Target, an Smr/MutS family protein from an unclassified Bacillota bacterium (possibly a single domain of it): MREVDLHGMPTSQALDAFAIAYENALRETPGRPFKVIHGYGSSGEGGHTRNAIRSWLRASSSSLTWVPGEEVDGNPGYTLVYPERRLPKGAARMHDAIVDYCSRERTRSHVIGRFVRRASEAEIAEALRQLEMKGRLRTFVRQGKKYYIASDR

Starting binder, a 90-residue minibinder: NKLVEPLSRKEFEEGVKRAEGLLREAEKAHKKENDGSAYIHAFALLILANYLLPRARTKEEKRQARALQARAQALMREAEENHERRRRNQ

In silico complex, binder last:
């Protein structure tokens, strides 16, 4: 199994190394997961790197699937990544980030408030419409309020 | 087999419950035709089953771990076959 070892790196260098390793895995071993070794929660950079990597993975659901080591063998020091497409950029990155934010139910105002620094309200509203049309979000009404929640994929 | 300490009964049961969760995720992904998710969850299940087997104390625990291994391998093969079929049909 392909591995990338990020432990002991400053987090910014680790993110760069991850992006390179991801692209190599996607190109050279398509259809195979790889292991990202990042460490965890002790003093030093391990917990920061884990959090940064996993935040990136959560906001990349259109391109990949992943499983934390805690859910595999109880080891928080690694993550399994299954690459299917290039890491998202631009609008696709924002769409994936919105889907992640809606992993719990959110109102339209919640989503707009979360993403207003990245895009206009109109762009966020259009992203929500497209995500619902594509089936990545579904909506429901509770007590007169409309909510968004991530759909199955 | 290296010399590994067996898990307590409670720890082994917790491992089996985690394995059942991974199995459910793999099966859910398979029903939704999400080959990548099916594969990675089945792969994670195989890793966990390989961890449990040498740490099993009883014949029943060994049988459970081997059954999880076999199920994981079958789901991985199904996901690979489905992925290959979809790739060709493009």
């Amino acid at each position: 199994m392909r591995e990338v070892d990020l432990h002991g790196m400053p987090t910014s260098q680790a993110l760069d190394a991850f992006a390179i390793a991801y692209e190599n895995a996607l190109r050279e071993t398509p259809g195979r997961p790889f292991k990202v070794i990042h460490g965890y929660g002790s003093s030093g950079e391990g917990g920061h790197t884990r959090n940064a990597i996993r935040s990136w993975l959560r906001a990349s659901s259109s391109s990949l699937t992943w499983v934390p080591g805690e859910e595999v063998d109880g080891n928080p020091g690694y993550t399994l990544v299954y690459p299917e497409r290039r890491l998202p950029k631009g609008a696709a990155r924002m769409h994936d980030a919105i889907v992640d934010y809606c992993s719990r139910e959110r109102t339209r105002s919640h989503v707009i408030g979360r993403f207003v620094r990245r895009a206009s309200e109109a762009e966020i509203a259009e992203a929500l419409r497209q995500l619902e049309m594509k089936g990545r979000l579904r909506t429901f009404v509770r007590q007169g309020k409309k909510y968004y929640i991530a759909s199955d994929r | 087999n290296k010399l590994v300490e067996p898990l307590s009964r409670k720890e082994f049961e917790e491992g089996v419950k985690r394995a059942e969760g991974l199995l459910r995720e793999a099966e859910k992904a398979h029903k939704k035709e999400n080959d990548g998710s099916a594969y990675i969850h089945a792969f994670a299940l195989l890793i966990l089953a390989n961890y449990l087997l040498p740490r099993a104390r009883t014949k029943e625990e060994k049988r459970q771990a081997r059954a999880l291994q076999a199920r994981a391998q079958a789901l991985m093969r199904e996901a690979e076959e489905n992925h290959e079929r979809r790739r060709r049909n493009q």

The site centres on the target's strand residues T65, W66, V67, Y78, L80, V81 and Y82. Beside this largely nonpolar surface lie an acidic helical stretch, E70, E71, V72 and D73, and the loop residues M1, G31, R32, P33 and G74. The binder lays helix 2 across the site, with further contacts from helices 1 and 3.

All structures and binding changes here are computed predictions, and none is measured at the bench. Each variant is built on the best design so far, called the parent, and is compared with it.

The first replacement is S37A, in binder helix 2, where the serine just grazes target T65. With S37A, predicted binding comes out weaker than for the parent, and S37 stays. The alanine makes the same faint contact, so the contacts do not explain the drop. A small polar side chain may suit the spot next to a threonine.

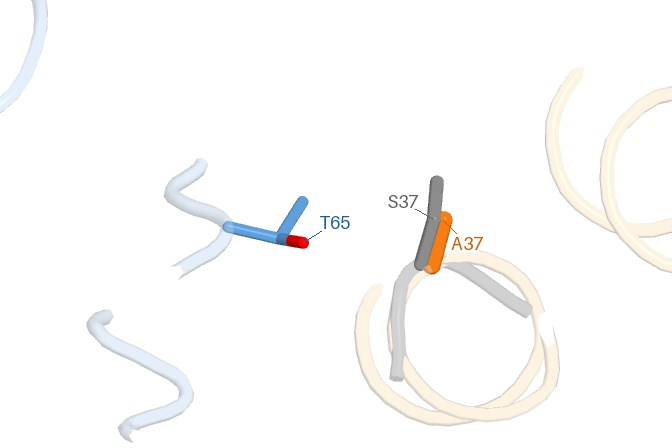
S37A beside target T65, with the old side chain in gray, the new one in orange and target residues in blue. Only one of the repeated predictions is pictured each time, with dashes for its possible hydrogen bonds; the text follows the consensus of the predictions, so the two can differ.

E25K reverses a charge in binder helix 1, at a glutamate with no steady target contact. Carrying E25K, the binder forms a modelled interaction with the target that is stronger than the parent's. The lysine makes a salt bridge with target E71. The gain probably comes from facing the acidic stretch with a positive charge in place of a negative one. This variant becomes the parent.

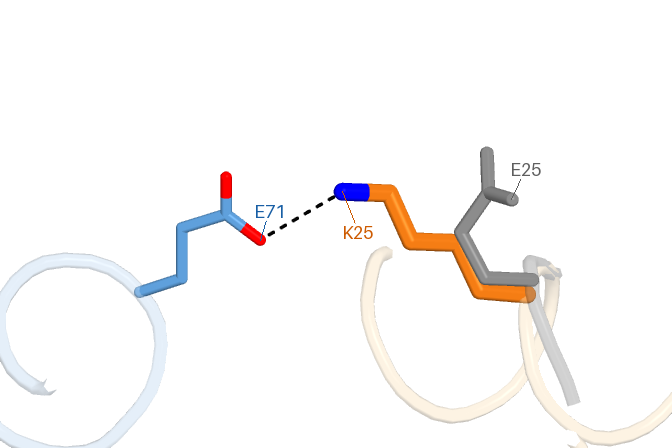
E25K with target E71.

I40H changes the helix 2 residue that packs against target T65, W66, V67, L80, V81 and Y82. What this variant does to predicted binding is reduce it sharply, and I40 is kept. The model cannot place the binder with confidence, so there are no new contacts to read. A flat, polar imidazole is probably a poor substitute for an aliphatic side chain nestled against these strands.

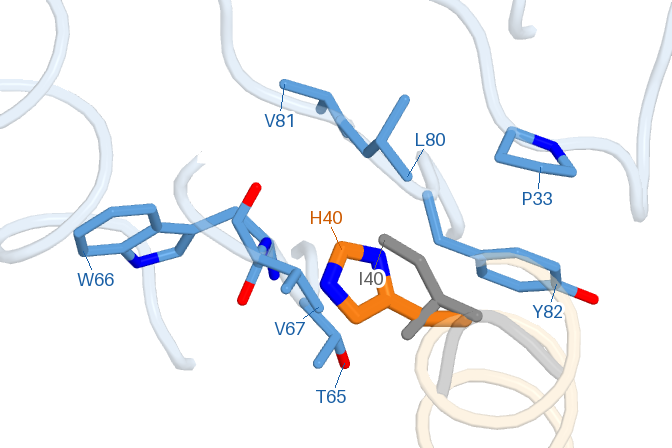
I40H laid onto the parent's pose, with target P33, T65, W66, V67, L80, V81 and Y82.

L48N replaces a helix 2 leucine that only brushes target V72. With L48N, computed binding comes out stronger than for the parent. The asparagine hydrogen-bonds to the backbone of V72. Elsewhere, binder R18 gains a contact with target D73, and binder F43 loses one with target L80. The hydrogen bond may help, but so may shedding a bulky leucine, which could let the binder settle differently against the acidic stretch. L48N is carried forward.

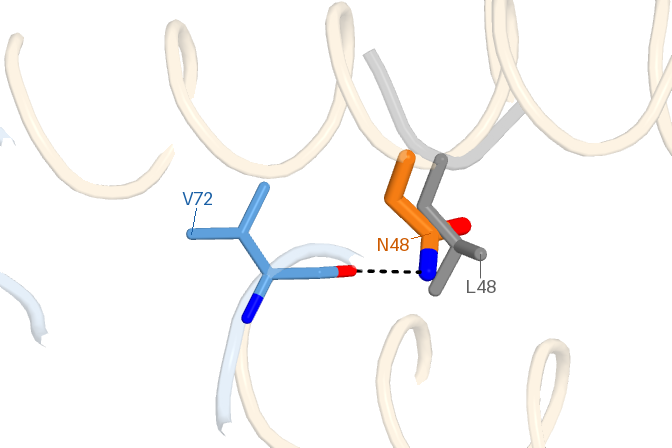
L48N with target V72.

A44R puts a long, charged side chain in helix 2, where alanine packs against target V72. The binder's predicted interaction is far weaker than the parent's, so A44 remains. No reliable pose emerges. The likely reading is that the helix lies close to the target here, leaving little room for arginine and poor surroundings for its charge.

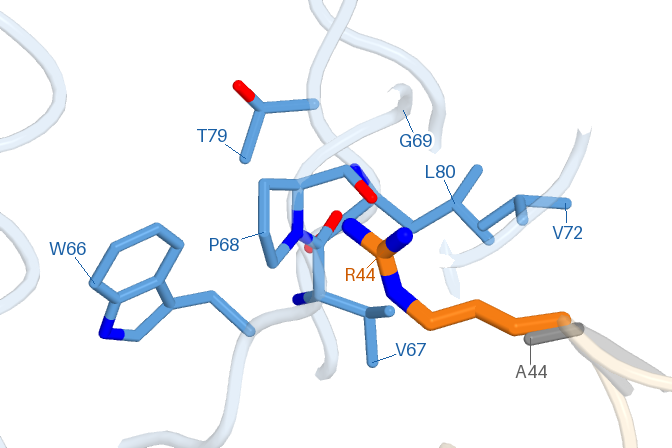
A44R laid onto the parent's pose, with target W66, V67, P68, G69, V72, T79 and L80.

S37E returns to the binder serine that lightly touches target T65. This variant greatly reduces predicted binding and is dropped. The binder's placement becomes uncertain, and a long, charged glutamate may be hard to accommodate so near the strand. Since alanine also fares worse than serine, the position seems to prefer a side chain that is both small and polar.

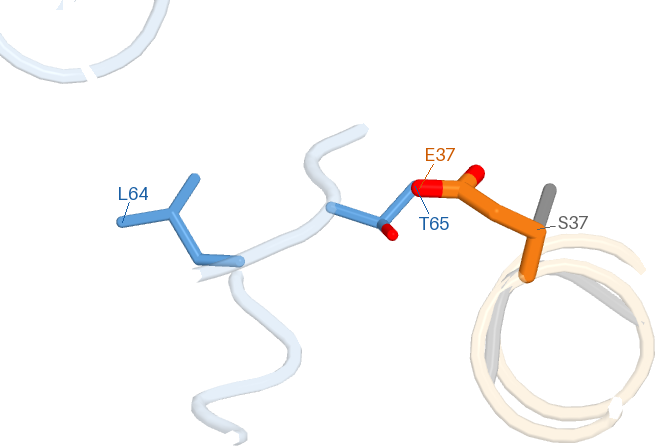
S37E laid onto the parent's pose, with target L64 and T65.

A26V enlarges a helix 1 alanine that has no lasting contact with the target. With A26V, predicted binding comes out about equal to the parent's, and the parent is unchanged. The valine does not engage the target either, which probably explains why its extra bulk matters so little.

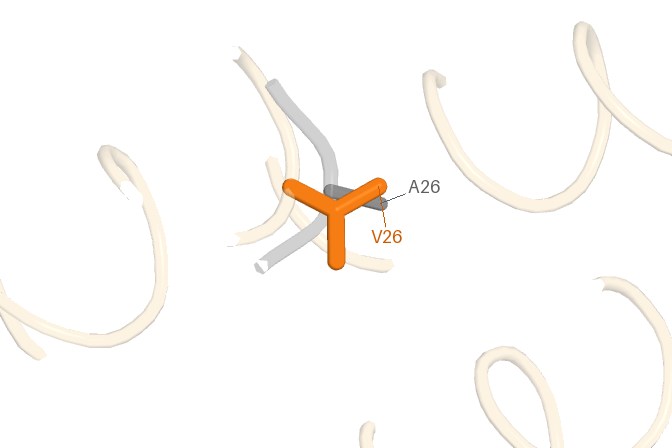
A26V, with no target residue near enough to be drawn.

The next variant combines R9E in helix 1, F43V in helix 2 and Q73E in helix 3. Binder F43 packs against target M1 and P33, while R9 and Q73 make no steady target contact. Carrying all three replacements, the binder forms a stronger modelled interaction than the parent does.

V43 keeps the contact with P33 and gives up the one with M1, and neither new glutamate engages the target. A smaller residue at 43 might let helix 2 seat better, or the charge changes might act indirectly. The contacts do not settle this, and no single replacement can take the credit. All three pass into the new parent.

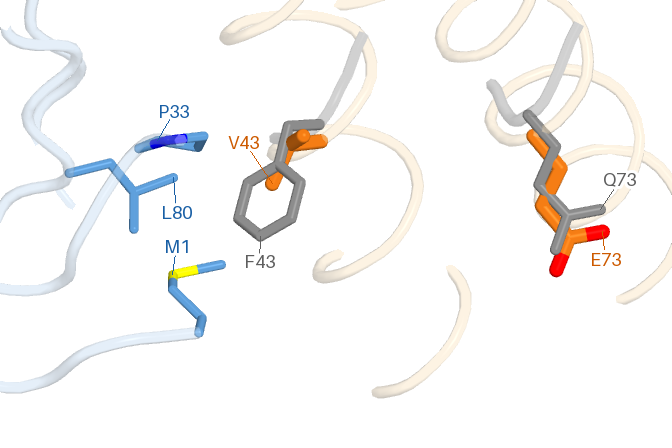
F43V and Q73E, with target M1, P33 and L80.

Y39Q replaces a helix 2 tyrosine that rests on target P33 and Y82. What this variant does to predicted binding is essentially nothing, and Y39 stays. The glutamine still packs against Y82 but no longer against P33. The aromatic ring and its contact with the proline therefore seem dispensable in this background.

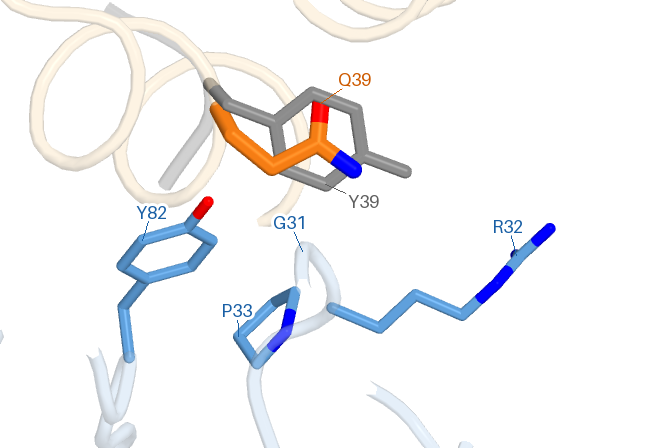
Y39Q with target G31, R32, P33 and Y82.

N48A removes the binder amide that hydrogen-bonds to the backbone of target V72. With N48A, computed binding comes out about level with the parent's, which keeps N48. The alanine packs against V72, while binder R18 loses its packing on target D73 and G74, and binder A44 loses its packing on V72. The hydrogen bond is apparently not essential. Asparagine and alanine are both smaller than leucine, so the earlier gain at this position may owe more to reduced bulk.

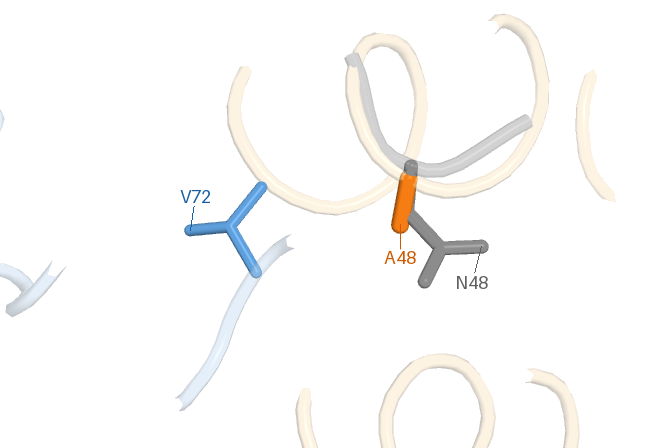
N48A with target V72.

A44F places an aromatic ring where the binder's alanine meets target V72. The modelled interaction is much weaker than the parent's, and the variant is set aside. The model finds no dependable way to dock it. A nonpolar ring fares poorly just as a charged arginine does, which points to size as the likely limit at position 44.

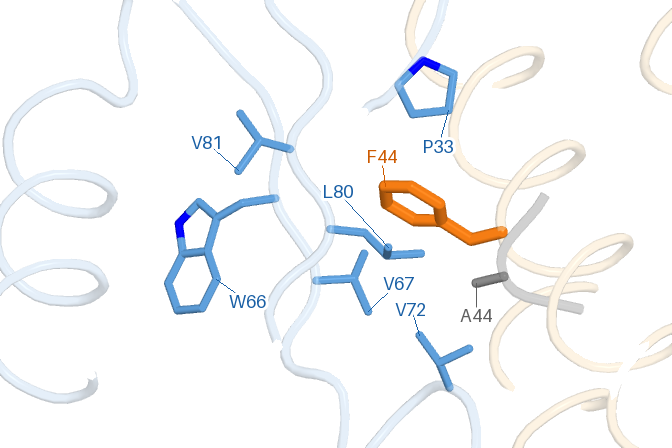
A44F laid onto the parent's pose, with target P33, W66, V67, V72, L80 and V81.

R18K changes a helix 1 arginine that hydrogen-bonds to the backbone of target E70 and packs against D73 and G74. This variant reduces predicted binding, so R18 is retained. The lysine only skims E70, E71, V72 and G74, and the hydrogen bond is gone. Because the positive charge is preserved, the loss probably reflects the reach, flat shape and hydrogen-bonding geometry of arginine's guanidinium group.

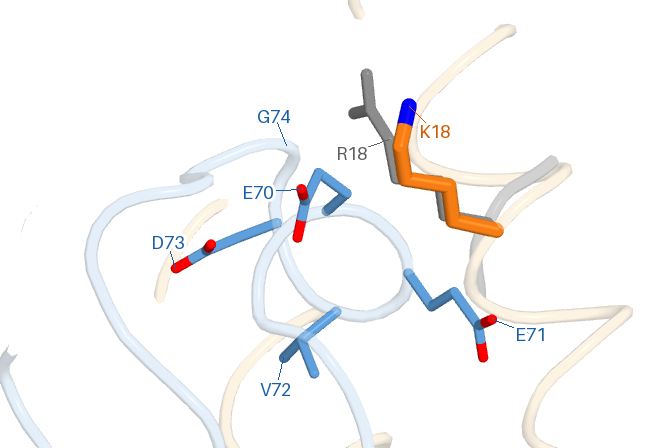
R18K with target E70, E71, V72, D73 and G74.

I40L and Y51V in helix 2 arrive together with E80V in helix 3. In the parent, I40 packs against target T65, W66, V67, L80, V81 and Y82, Y51 lies on target D73, and E80 forms a salt bridge with target R32. With these replacements, predicted binding comes out about equal to the parent's, and none is carried forward.

L40 covers much the same patch, adding P33 and losing V81. Binder V51 makes only faint contact with D73, and binder V80 has no steady target contact. Leucine plausibly fits because it matches isoleucine in size and aliphatic character, and the salt bridge does not look essential. Gains and losses among the three could cancel, however.

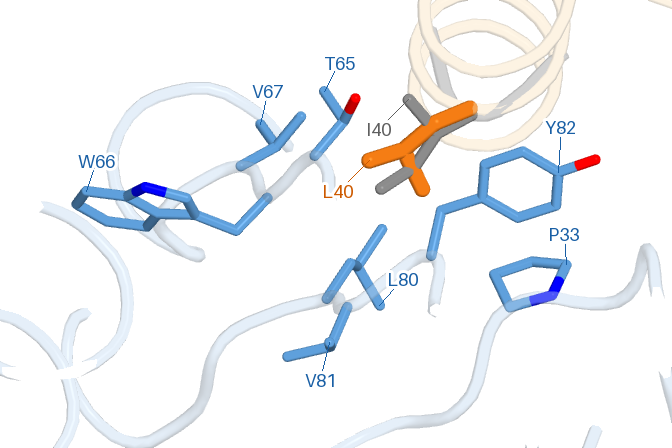
I40L with target P33, T65, W66, V67, L80, V81 and Y82.

I40Y puts a tyrosine in place of the binder isoleucine that sits on the target strands, against T65 to V67 and L80 to Y82. Carrying I40Y, the binder forms a far weaker predicted interaction than the parent, and I40 stays. The resulting pose is too uncertain to interpret. Histidine and tyrosine both bring rigid rings with polar atoms, whereas leucine is tolerated in its combined variant, so this patch probably calls for a medium-sized aliphatic side chain.

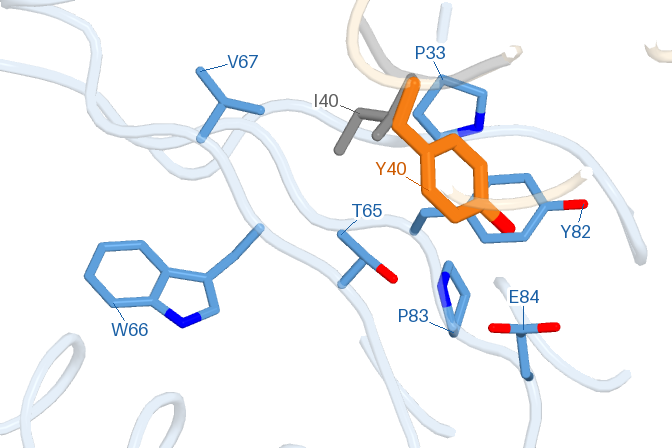
I40Y laid onto the parent's pose, with target P33, T65, W66, V67, Y82, P83 and E84.

Y51M replaces the helix 2 tyrosine that lies against target D73. The variant does essentially nothing to computed binding, and the parent keeps Y51. Methionine packs against D73 as well. Together with the valine tried earlier, this suggests that neither the ring nor the hydroxyl is needed here.

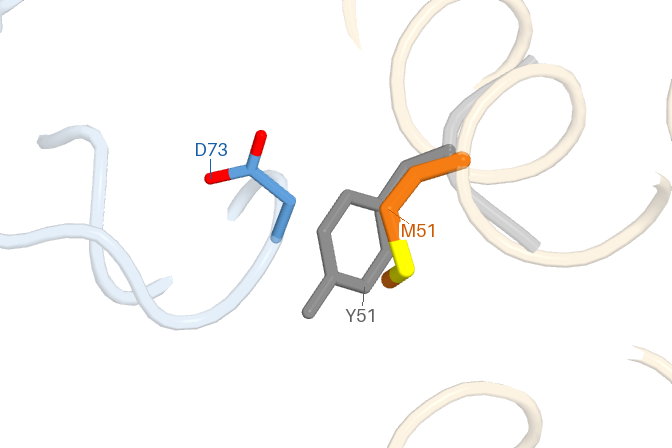
Y51M with target D73.

The best design overall is the one from the R9E, F43V and Q73E variant, which also inherits E25K and L48N. Its predicted binding is far stronger than that of the starting binder, and its interface is modelled with confidence.

Final binder: NKLVEPLSEKEFEEGVKRAEGLLRKAEKAHKKENDGSAYIHAVALLINANYLLPRARTKEEKRQARALQARAEALMREAEENHERRRRNQ

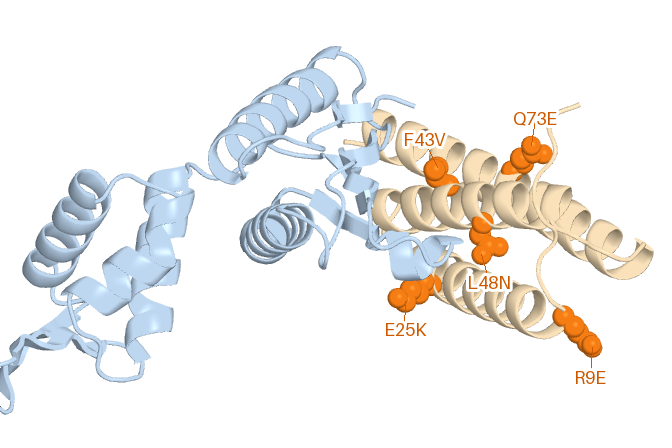
The whole final complex, with the target in pale blue, the binder in pale orange and the side chains that differ from the start as orange spheres.

For this target, the predictions favor a closely fitted helix 2. Binder position 40 needs a medium-sized aliphatic side chain against the strands, either isoleucine or probably leucine. Position 44 does best as alanine against target V72, and position 37 as serine beside target T65. At 48, a compact asparagine or alanine is preferred to leucine. Binder H41 on target V67, I47 on target V72 and L80, and L22 on target E71 also contribute contacts, but they are untested.

Along the acidic stretch, the predictions favor basic residues from helix 1: lysine at 25 to pair with target E71, and arginine at 18 to reach the backbone of target E70. Binder positions 26, 39 and 51 accept the alternatives tried, while valine at 43 and glutamates at 9 and 73 are supported only as a group. The choices to avoid are polar rings at 40, bulk at 44, glutamate at 25 or 37 and, less severely than the worst of these, alanine at 37 or lysine at 18.